The target is the toxin CcdB from Hyphomicrobiaceae: MAQFDVYATTYPDAPFVVQVQSDLLNILATRVVIPLKLATDKQPLDRLHPMLDIQGQTYVLHTAETATVMASVLKTPVASLAPTHRQTILDAVDFLLHGF

The starting antibody Fv, with VH and VL each numbered sequentially, is: VH: EVQLQESGPSLVKPSQTLSLTCSVTGDSASSQYLNWIRKFPGNKLEYMGYIKNVQQTYYNPSLKSRISITRDTSKNQYYLQLNSVTTEDTATYYCARINNDGAIDYWGQGTTLTVSS VL: DVLMTQTPLSLPVSLGDQASISCRSSQSLLSIFGYYALEWYLQKPGQSPKLLIYKASNRFSGVPDRFSGSGSGTDFTLKISRVEAEDLGVYYCFQSVERPYTFGAGTKLELK

Predicted complex (target, then binder):
């Protein structure tokens, strides 16, 4: 379980989540996650909700729907976004928290 | 506009395998999250299972190992197989898309299957 | 499995009446993301089901404002403020908080 790992969920409106909590905090029972949802043709471009290419498909990071889950809910990761999207995700979280 | 169309036999005999096809047309092929739902005589609906783009499937435990859902991305088609059918599998079968809000926003027309000797 | 209990199973009305349909679940429908994973569908005779309400209270695009959804936890209600002939059919609630996803048994809205 590493920062920027992607997990499948059982929720139809959040087929995947990305775990964004620092690895330095892995002793905590909880993890901070952000839903990933398939992009639609009508999806507006948004600094808060960037588009991410994952395994040949375009997803939108729903940063405004950031949630905390128990670490035990997150099973085997299906991908990592650290190599390709780390800064984009951090920028979206930063924008959420600071508003500019 | 997204359109879903089921096709397959209207009659099968007990113990045979039901095979249905769902053809998806319209907008950019965003139906990578495809579901099968059936309606029994008496209007009861049952969620059967789904297939996601990353080859992840889910099957309702009530169908055990009888069900298989597969896809052909080049044809934008999805397939339902249900093995060892009985008269209790008589139903109208729908393929359906779930939108980004987790709701089923597009249903196929449905195809009615009768399982009878 | 999450059991979805709809009441009533049959609801005779006159046109212009208010109608209310209840859906109760055997466990909370609150998702880890803070919304209720509960939908309402209408199936008219000879047609496929159509989405009315998602996440308990949000009207789907094109659904008239005479339809409203409410509720929380395990107890949800669909209301129709003034029933029209086009509203007749079978109403289903649906949960997607836990697999297998399940439907209520349906409520038939019909003329007296």
């Amino acid at each position: 379980m590493a920062q920027f790992d992607v997990y499948a969920t059982t929720y139809p409106d959040a087929p995947f989540v990305v775990q964004v909590q620092s690895d330095l905090l892995n002793i905590l029972a909880t993890r901070v996650v952000i839903p990933l949802k398939l992009a639609t043709d009508k999806q507006p471009l948004d600094r808060l909700h960037p588009m991410l290419d994952i395994q040949g498909q375009t997803y939108v990071l729903h940063t405004a729907e950031t949630a905390t889950v128990m670490a035990s809910v997150l099973k085997t990761p299906v991908a990592s976004l650290a190599p390709t999207h780390r800064q984009t995700i951090l920028d979206a979280v930063d924008f959420l928290l600071h508003g500019f | 506009e997204v359109q879903l169309q089921e096709s397959g036999p209207s009659l099968v005999k007990p113990s045979q395998t039901l095979s249905l096809t769902c053809s998806v047309t319209g907008d950019s092929a965003s139906s990578q999250y495809l579901n099968w739902i059936r309606k029994f005589p008496g209007n009861k609906l049952e969620y059967m299972g789904y297939i996601k783009n990353v080859q992840q499937t889910y099957y309702n435990p009530s169908l055990k190992s009888r069900i298989s859902i597969t896809r052909d991305t080049s044809k934008n088609q999805y397939y339902l197989q249900l093995n060892s059918v009985t008269t209790e599998d008589t139903a109208t079968y729908y393929c359906a898309r779930i939108n980004n809000d987790g709701a089923i926003d597009y249903w196929g027309q449905g195809t009615t299957l009768t399982v009878s000797s | 499995d999450v059991l979805m209990t709809q009441t009533p199973l049959s609801l005779p009305v006159s046109l212009g009446d208010q109608a209310s349909i209840s859906c109760r679940s055997s466990q909370s429908l609150l998702s880890i993301f803070g919304y209720y994973a509960l939908e309402w569908y209408l199936q008219k005779p000879g047609q496929s089901p159509k989405l009315l309400i998602y996440k308990a209270s949000n009207r789907f695009s094109g659904v008239p404002d005479r339809f409203s959804g409410s509720g929380s936890g395990t107890d949800f209600t669909l209301k129709i403020s003034r029933v029209e002939a086009e509203d007749l059919g079978v109403y289903y609630c649906f949960q997607s908080v836990e697999r297998p996803y399940t439907f209520g048994a349906g409520t038939k809205l019909e003329l007296k």

Every structure and every effect on binding here is a computed prediction, not a measurement.

The first step mutates VH Ile98 to Tyr and VL Arg99 to Leu. The isoleucine rests against target Pro12 and the arginine against target Thr10. The pair is predicted to be neutral, so the starting design remains the current lead. Both new side chains keep the same partners, which may be why little changes. VH Lys52 gains contact with target Pro15 and VL Val97 a backbone hydrogen bond to target Thr10, without a net benefit.

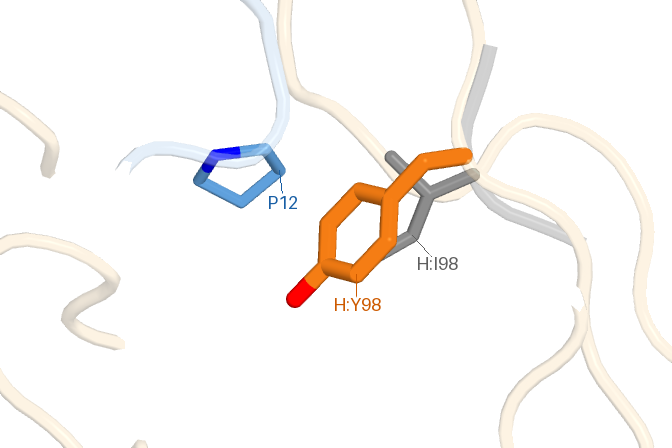
VH Ile98 to Tyr beside target Pro12, with the old side chain in gray, the new one in orange and the target in blue. The close-ups each come from a single predicted structure, whose polar contacts are dashed; the text counts only contacts that most of the models share.

The second step changes VH Gln56 to Trp and VL Lys55 to Arg. The glutamine grazes target Ala8 and Phe16, while the lysine forms a salt bridge with target Asp13 near the like charge of target Lys37. This is predicted to be deleterious and is dropped. The variant cannot be placed reliably on the target, so its contacts offer no explanation.

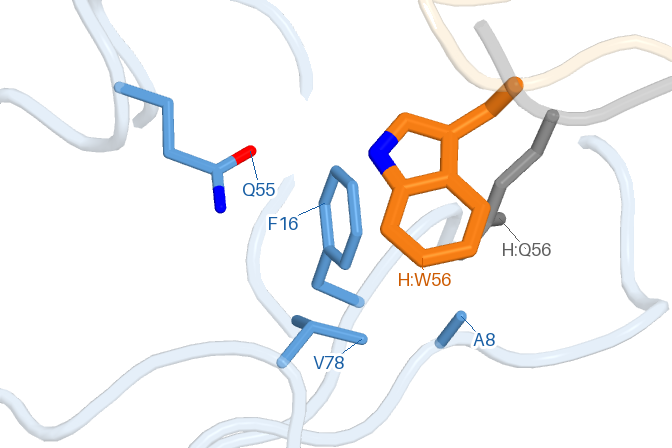
VH Gln56 to Trp, with target Ala8, Phe16, Gln55 and Val78.

Next come VL Val97 to Asn and VL Tyr101 to Val, both in CDR-L3. The original valine brushes target Thr10 and Tyr11, and the tyrosine hydrogen bonds to the backbone of target Thr10 while lying against Pro12. The step is predicted to be strongly deleterious. No dependable pose emerges. Valine has neither tyrosine's hydroxyl nor its ring, a plausible cost, though the two mutations are not separated here.

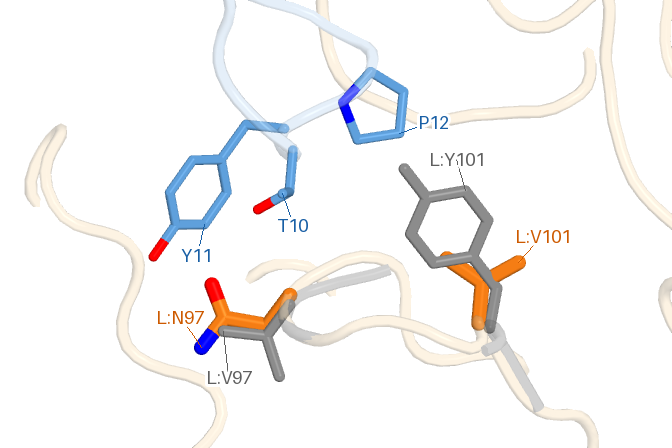
VL Val97 to Asn and VL Tyr101 to Val, overlaid on the current lead's pose near target Thr10, Tyr11 and Pro12.

The fourth step combines VH Ser31 to Arg, VH Gln32 to Asn, VH Asn100 to Thr and VL Ala37 to Gln. The serine and alanine have no steady partner, and VH Gln32 only skims target Leu38. VH Asn100 lies against target Lys37 and makes hydrogen bonds involving the backbone with Lys37 and Leu38. The combination is predicted to be beneficial and becomes the current lead.

VL Gln37 now meets target Tyr11 and hydrogen bonds to Asp13, while VH Thr100 trades the old contacts for packing against target Thr40. VH Arg31 and VH Asn32 touch the target only lightly. Elsewhere, VL Val97 gains a backbone hydrogen bond to target Thr10, and VL Phe33 loses target Ala14. Glutamine's longer, polar reach may help, but the credit belongs to the set.

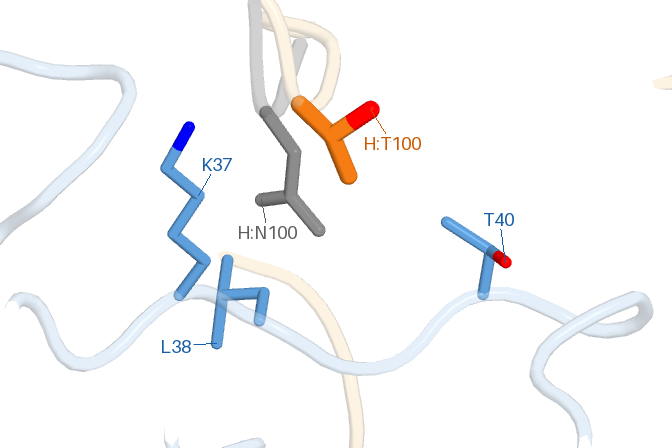
VH Asn100 to Thr, with target Lys37, Leu38 and Thr40.

The fifth step makes VH Lys52 to Asp, VH Gly102 to Arg, VL Ser31 to Thr and VL Tyr35 to Glu. The lysine grazes target Pro15, and the glycine target Pro12 and Asp13. The serine sits against target Tyr11, and the tyrosine both contacts and hydrogen bonds to target Asp13. Together they are predicted to be strongly deleterious. The binding mode is uncertain, but glutamate could repel target Asp13, and arginine may not fit in a glycine's space.

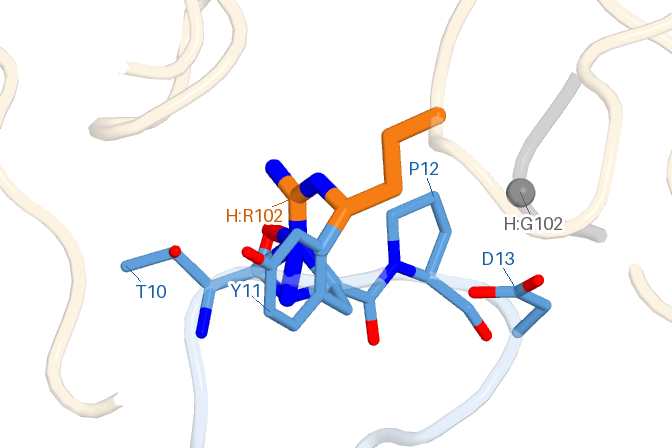
VH Gly102 to Arg beside target Thr10 through Asp13.

The sixth step pairs VL Ile32 to Met with VL Val97 to Asn. The isoleucine contacts target Tyr11 and Val69 and has a backbone hydrogen bond to Tyr11, while the valine has one to target Thr10. Predicted to be beneficial, the pair joins the current lead. Both new residues keep those contacts, and VH Arg31 now lies against target Thr40 and Asp41, forming a salt bridge with the latter. That charge pair may explain the gain, although its link to the VL mutations is unclear. Since VL Asn97 is tolerated here, VL Tyr101 to Val looks the likelier problem in the third step.

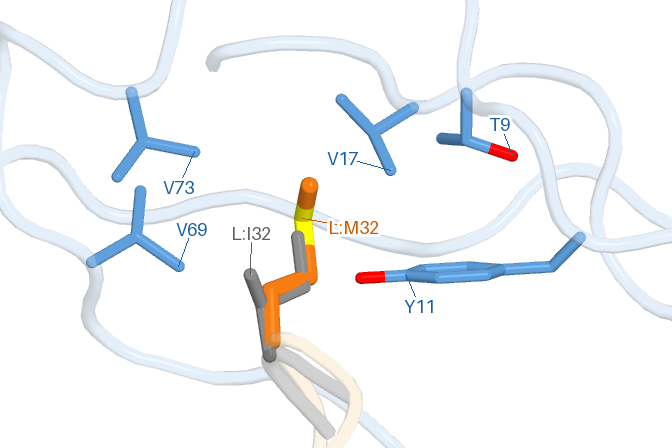
VL Ile32 to Met among target residues including Tyr11, Val17 and Val69.

The seventh step brings VH Ser28 to Gly, VH Val54 to Gln, VH Gln56 to Asn and VL Tyr101 to Ile. The serine brushes target Asp41, the two CDR-H2 residues skim the target around Gln55, and the tyrosine holds target Thr10 and Pro12. The effect is predicted to be strongly deleterious. VL Ile101 loses the hydrogen bond and hardly reaches target Pro12, and VL Lys55 loses its salt bridge to target Asp13. These losses probably outweigh a new backbone hydrogen bond from VH Gly28 to target Asp41.

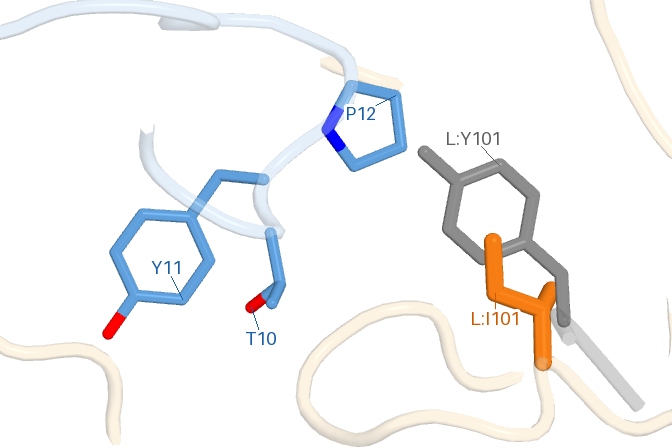
VL Tyr101 to Ile, with target Thr10, Tyr11 and Pro12.

In the eighth step, the mutations are VH Ser28 to Ile, VL Ser31 to Trp, VL Tyr35 to Arg and VL Glu98 to Asp. VL Ser31 and VL Tyr35 engage target Tyr11 and Asp13, while VH Ser28 and VL Glu98 lightly touch target Asp41 and Thr10. The set is predicted to be strongly deleterious and yields no trustworthy pose. Crowding of target Tyr11 by the tryptophan is one possible cause.

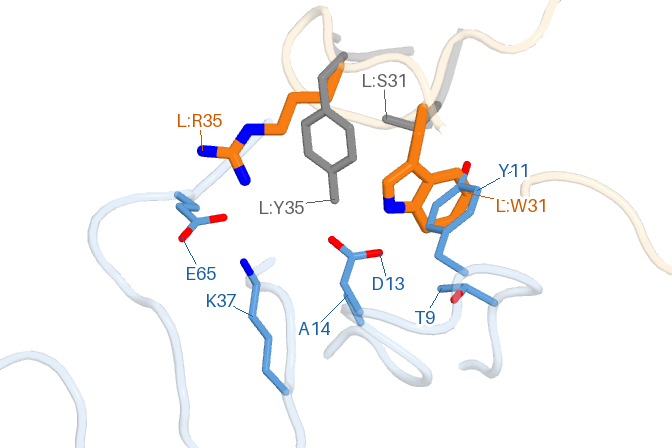
VL Ser31 to Trp and VL Tyr35 to Arg, overlaid on the current lead's pose near target residues including Tyr11, Asp13 and Lys37.

The ninth step changes VH Asp101 to Tyr and VL Tyr101 to Trp. The aspartate just reaches target Asp13, and the VL tyrosine contacts target Thr10 and Pro12. This is predicted to be strongly deleterious. Tryptophan keeps both the hydrogen bond and the packing, so local contacts do not explain the result. VH Arg31 loses its packing against target Asp41, as does VH Tyr33 against target Leu38, suggesting that VH sits less well.

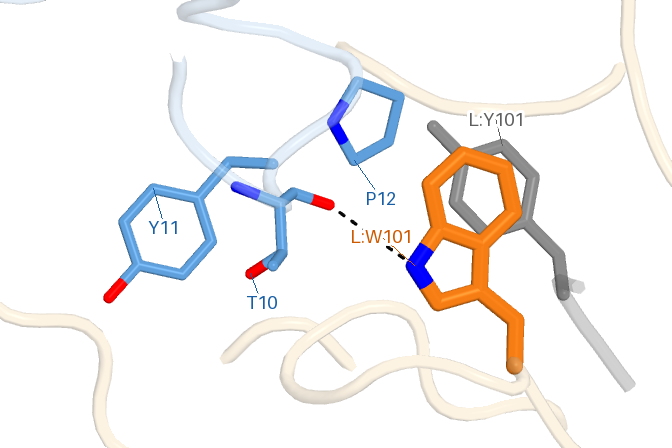
VL Tyr101 to Trp beside target Thr10, Tyr11 and Pro12.

The tenth step tries VH Ser28 to Leu, VH Thr100 back to Asn, VH Asp101 to Tyr and VL Tyr101 to Thr. The VH residues make only glancing contacts, with target Asp13 and the stretch from Lys37 to Asp41, whereas the VL tyrosine engages target Thr10 and Pro12. The variant is predicted to be strongly deleterious, and its placement is unresolved. Threonine has a hydroxyl but is probably too short to stand in for tyrosine.

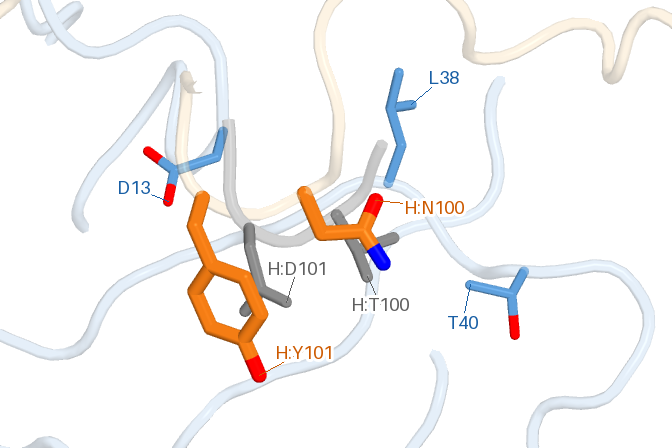
VH Thr100 to Asn and VH Asp101 to Tyr, with target Asp13, Leu38 and Thr40.

The eleventh step alters CDR-H1 with VH Ser28 to Lys and VH Tyr33 to Lys. The serine grazes target Asp41 and the tyrosine leans on target Leu38. The pair is predicted to be deleterious. VH Lys28 forms no salt bridge with target Asp41, and VH Lys33 only brushes target Pro12. Losing an aromatic surface against a hydrophobic leucine is a likely cost.

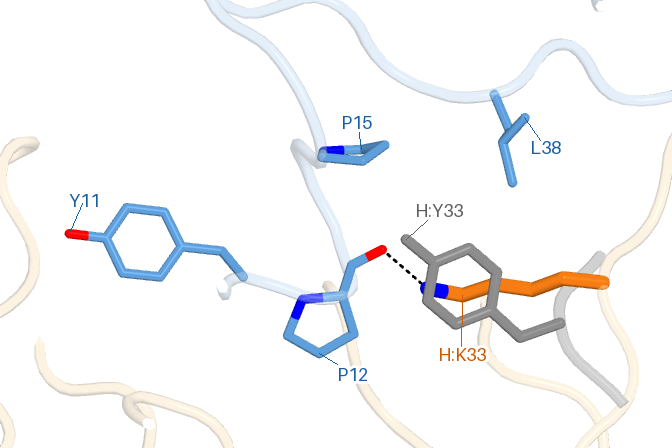
VH Tyr33 to Lys, with target Tyr11, Pro12, Pro15 and Leu38.

The twelfth step makes VL Ser96 to Leu and VL Arg99 to Gln. The serine rests on target Pro12, while the arginine now only skims target Thr10. The change is predicted to be neutral and is not kept. Leucine retains target Pro12 and glutamine sits closer to target Thr10. VH Thr100 gains target Leu38 as VH Arg31 loses target Thr40, perhaps an even trade.

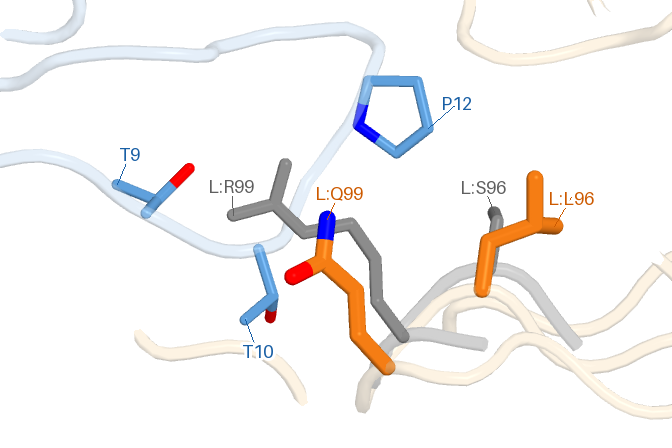
VL Ser96 to Leu and VL Arg99 to Gln near target Thr9, Thr10 and Pro12.

The thirteenth step combines VH Ser28 to Leu, VH Gly102 to Tyr, VL Ser31 to Phe and VL Asn97 to Leu. The VH serine lightly touches target Asp41, and the glycine target Pro12 and Asp13. The VL serine contacts target Tyr11, and the asparagine has a backbone hydrogen bond to target Thr10. The result is predicted to be strongly deleterious, with no reliable pose. Rings replacing small residues may crowd this target loop.

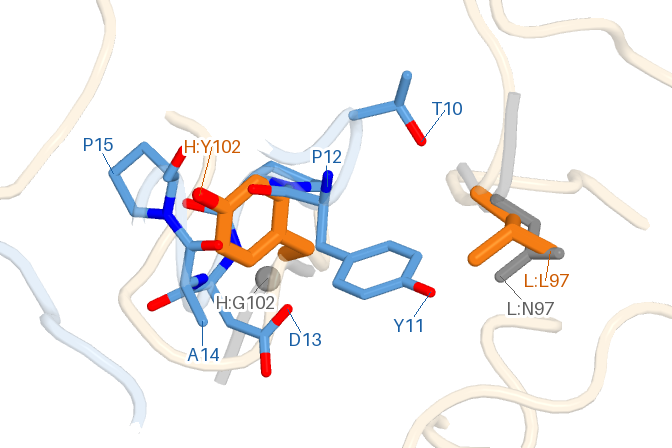
VH Gly102 to Tyr and VL Asn97 to Leu, overlaid on the current lead's pose beside target Thr10 through Pro15.

The fourteenth step pairs VH Asp101 to Gly, at the edge of target Asp13, with VL Tyr101 to Leu, at the contact with target Thr10 and Pro12. It is predicted to be strongly deleterious. The new contacts cannot be assigned, but leucine's side chain cannot supply tyrosine's hydrogen bond, and glycine may loosen CDR-H3.

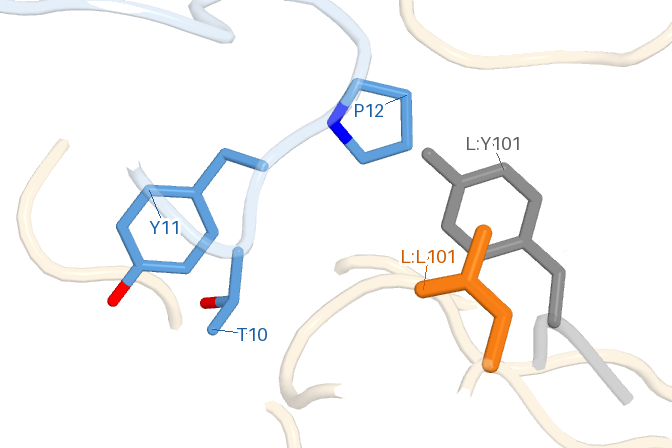
VL Tyr101 to Leu, with target Thr10, Tyr11 and Pro12.

The fifteenth step makes VL Phe33 to Pro and VL Tyr101 to Trp. The phenylalanine nestles among target Tyr11, Val17, Val33, Pro35 and Ala67, and the tyrosine meets target Thr10 and Pro12. These mutations are predicted to be strongly deleterious and leave the pose undetermined. Proline probably cannot cover that hydrophobic patch and may distort CDR-L1, though the tryptophan, also present in the ninth step, could contribute.

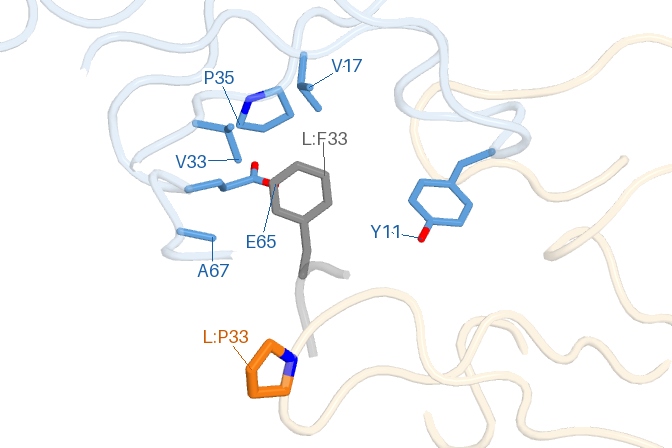
VL Phe33 to Pro, overlaid on the current lead's pose among target Tyr11, Val17, Val33, Pro35, Glu65 and Ala67.

The sixteenth step changes VL Ser96 to Thr and VL Arg99 to Lys. The serine lies against target Pro12 and the arginine grazes target Thr10. The pair is predicted to be beneficial and is carried into the current lead. Threonine keeps target Pro12, lysine settles against target Thr10, and VL Lys55 is no longer close to target Lys37. The neutral twelfth step has the same local partners, so a subtler fit or reduced charge repulsion may make the difference.

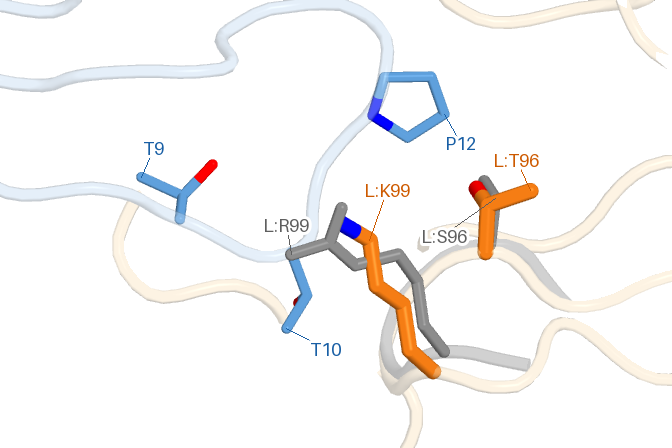
VL Ser96 to Thr and VL Arg99 to Lys near target Thr9, Thr10 and Pro12.

The seventeenth step alters CDR-H3 with VH Thr100 to Pro and VH Asp101 to Glu. The threonine rests on target Thr40 and the aspartate brushes target Asp13. This is predicted to be neutral, and the current lead stands. Both contacts persist and the charge is unchanged, which probably accounts for the tolerance.

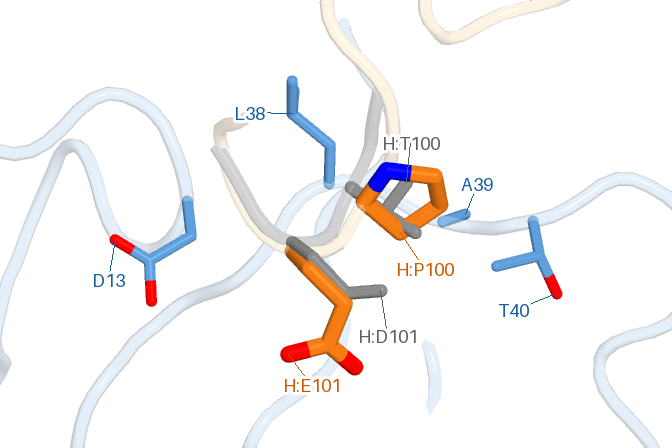
VH Thr100 to Pro and VH Asp101 to Glu, with target Asp13, Leu38, Ala39 and Thr40.

The best design carries the mutations of the fourth, sixth and sixteenth steps. It is predicted to bind far better than the start, with moderate confidence in the modelled interface. Its sequence is: VH: EVQLQESGPSLVKPSQTLSLTCSVTGDSASRNYLNWIRKFPGNKLEYMGYIKNVQQTYYNPSLKSRISITRDTSKNQYYLQLNSVTTEDTATYYCARINTDGAIDYWGQGTTLTVSS VL: DVLMTQTPLSLPVSLGDQASISCRSSQSLLSMFGYYQLEWYLQKPGQSPKLLIYKASNRFSGVPDRFSGSGSGTDFTLKISRVEAEDLGVYYCFQTNEKPYTFGAGTKLELK

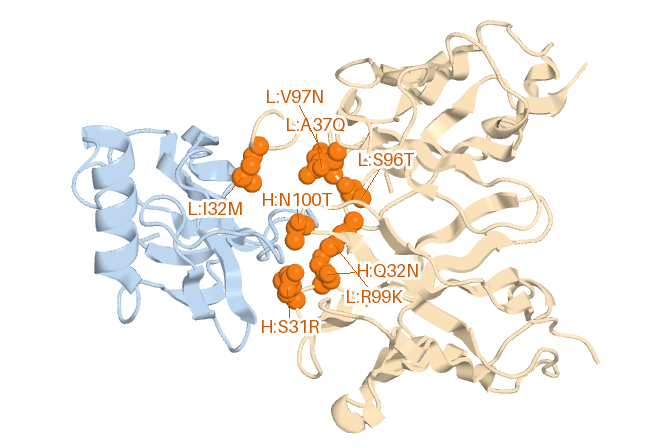
The final complex, with the target in pale blue, the binder in pale orange and side chains that differ from the start as orange spheres.

The predictions favor a binder that surrounds the target loop from Thr10 to Asp13, mostly through VL. Tyrosine suits VL 101, offering a hydrogen bond to the target Thr10 backbone and a ring against Pro12. Every variant replacing it fares far worse, though each carries other mutations too. VL Phe33 and VL Met32 supply hydrophobic surface around target Tyr11, while polar VL Gln37 and positive VL Lys55 pair with target Asp13. VL Thr96 and VH Ile98 flank target Pro12, and VL Asn97 and VL Lys99 meet target Thr10.

At the target loop from Leu38 to Asp41, the predictions favor aromatic VH Tyr33 on Leu38, a compact threonine or proline at VH 100 on Thr40, and positive VH Arg31 opposite Asp41. They disfavor combinations that remove the interface's aromatic rings, enlarge VL Ser31 or VH Gly102, or put a charge in place of VL Tyr35.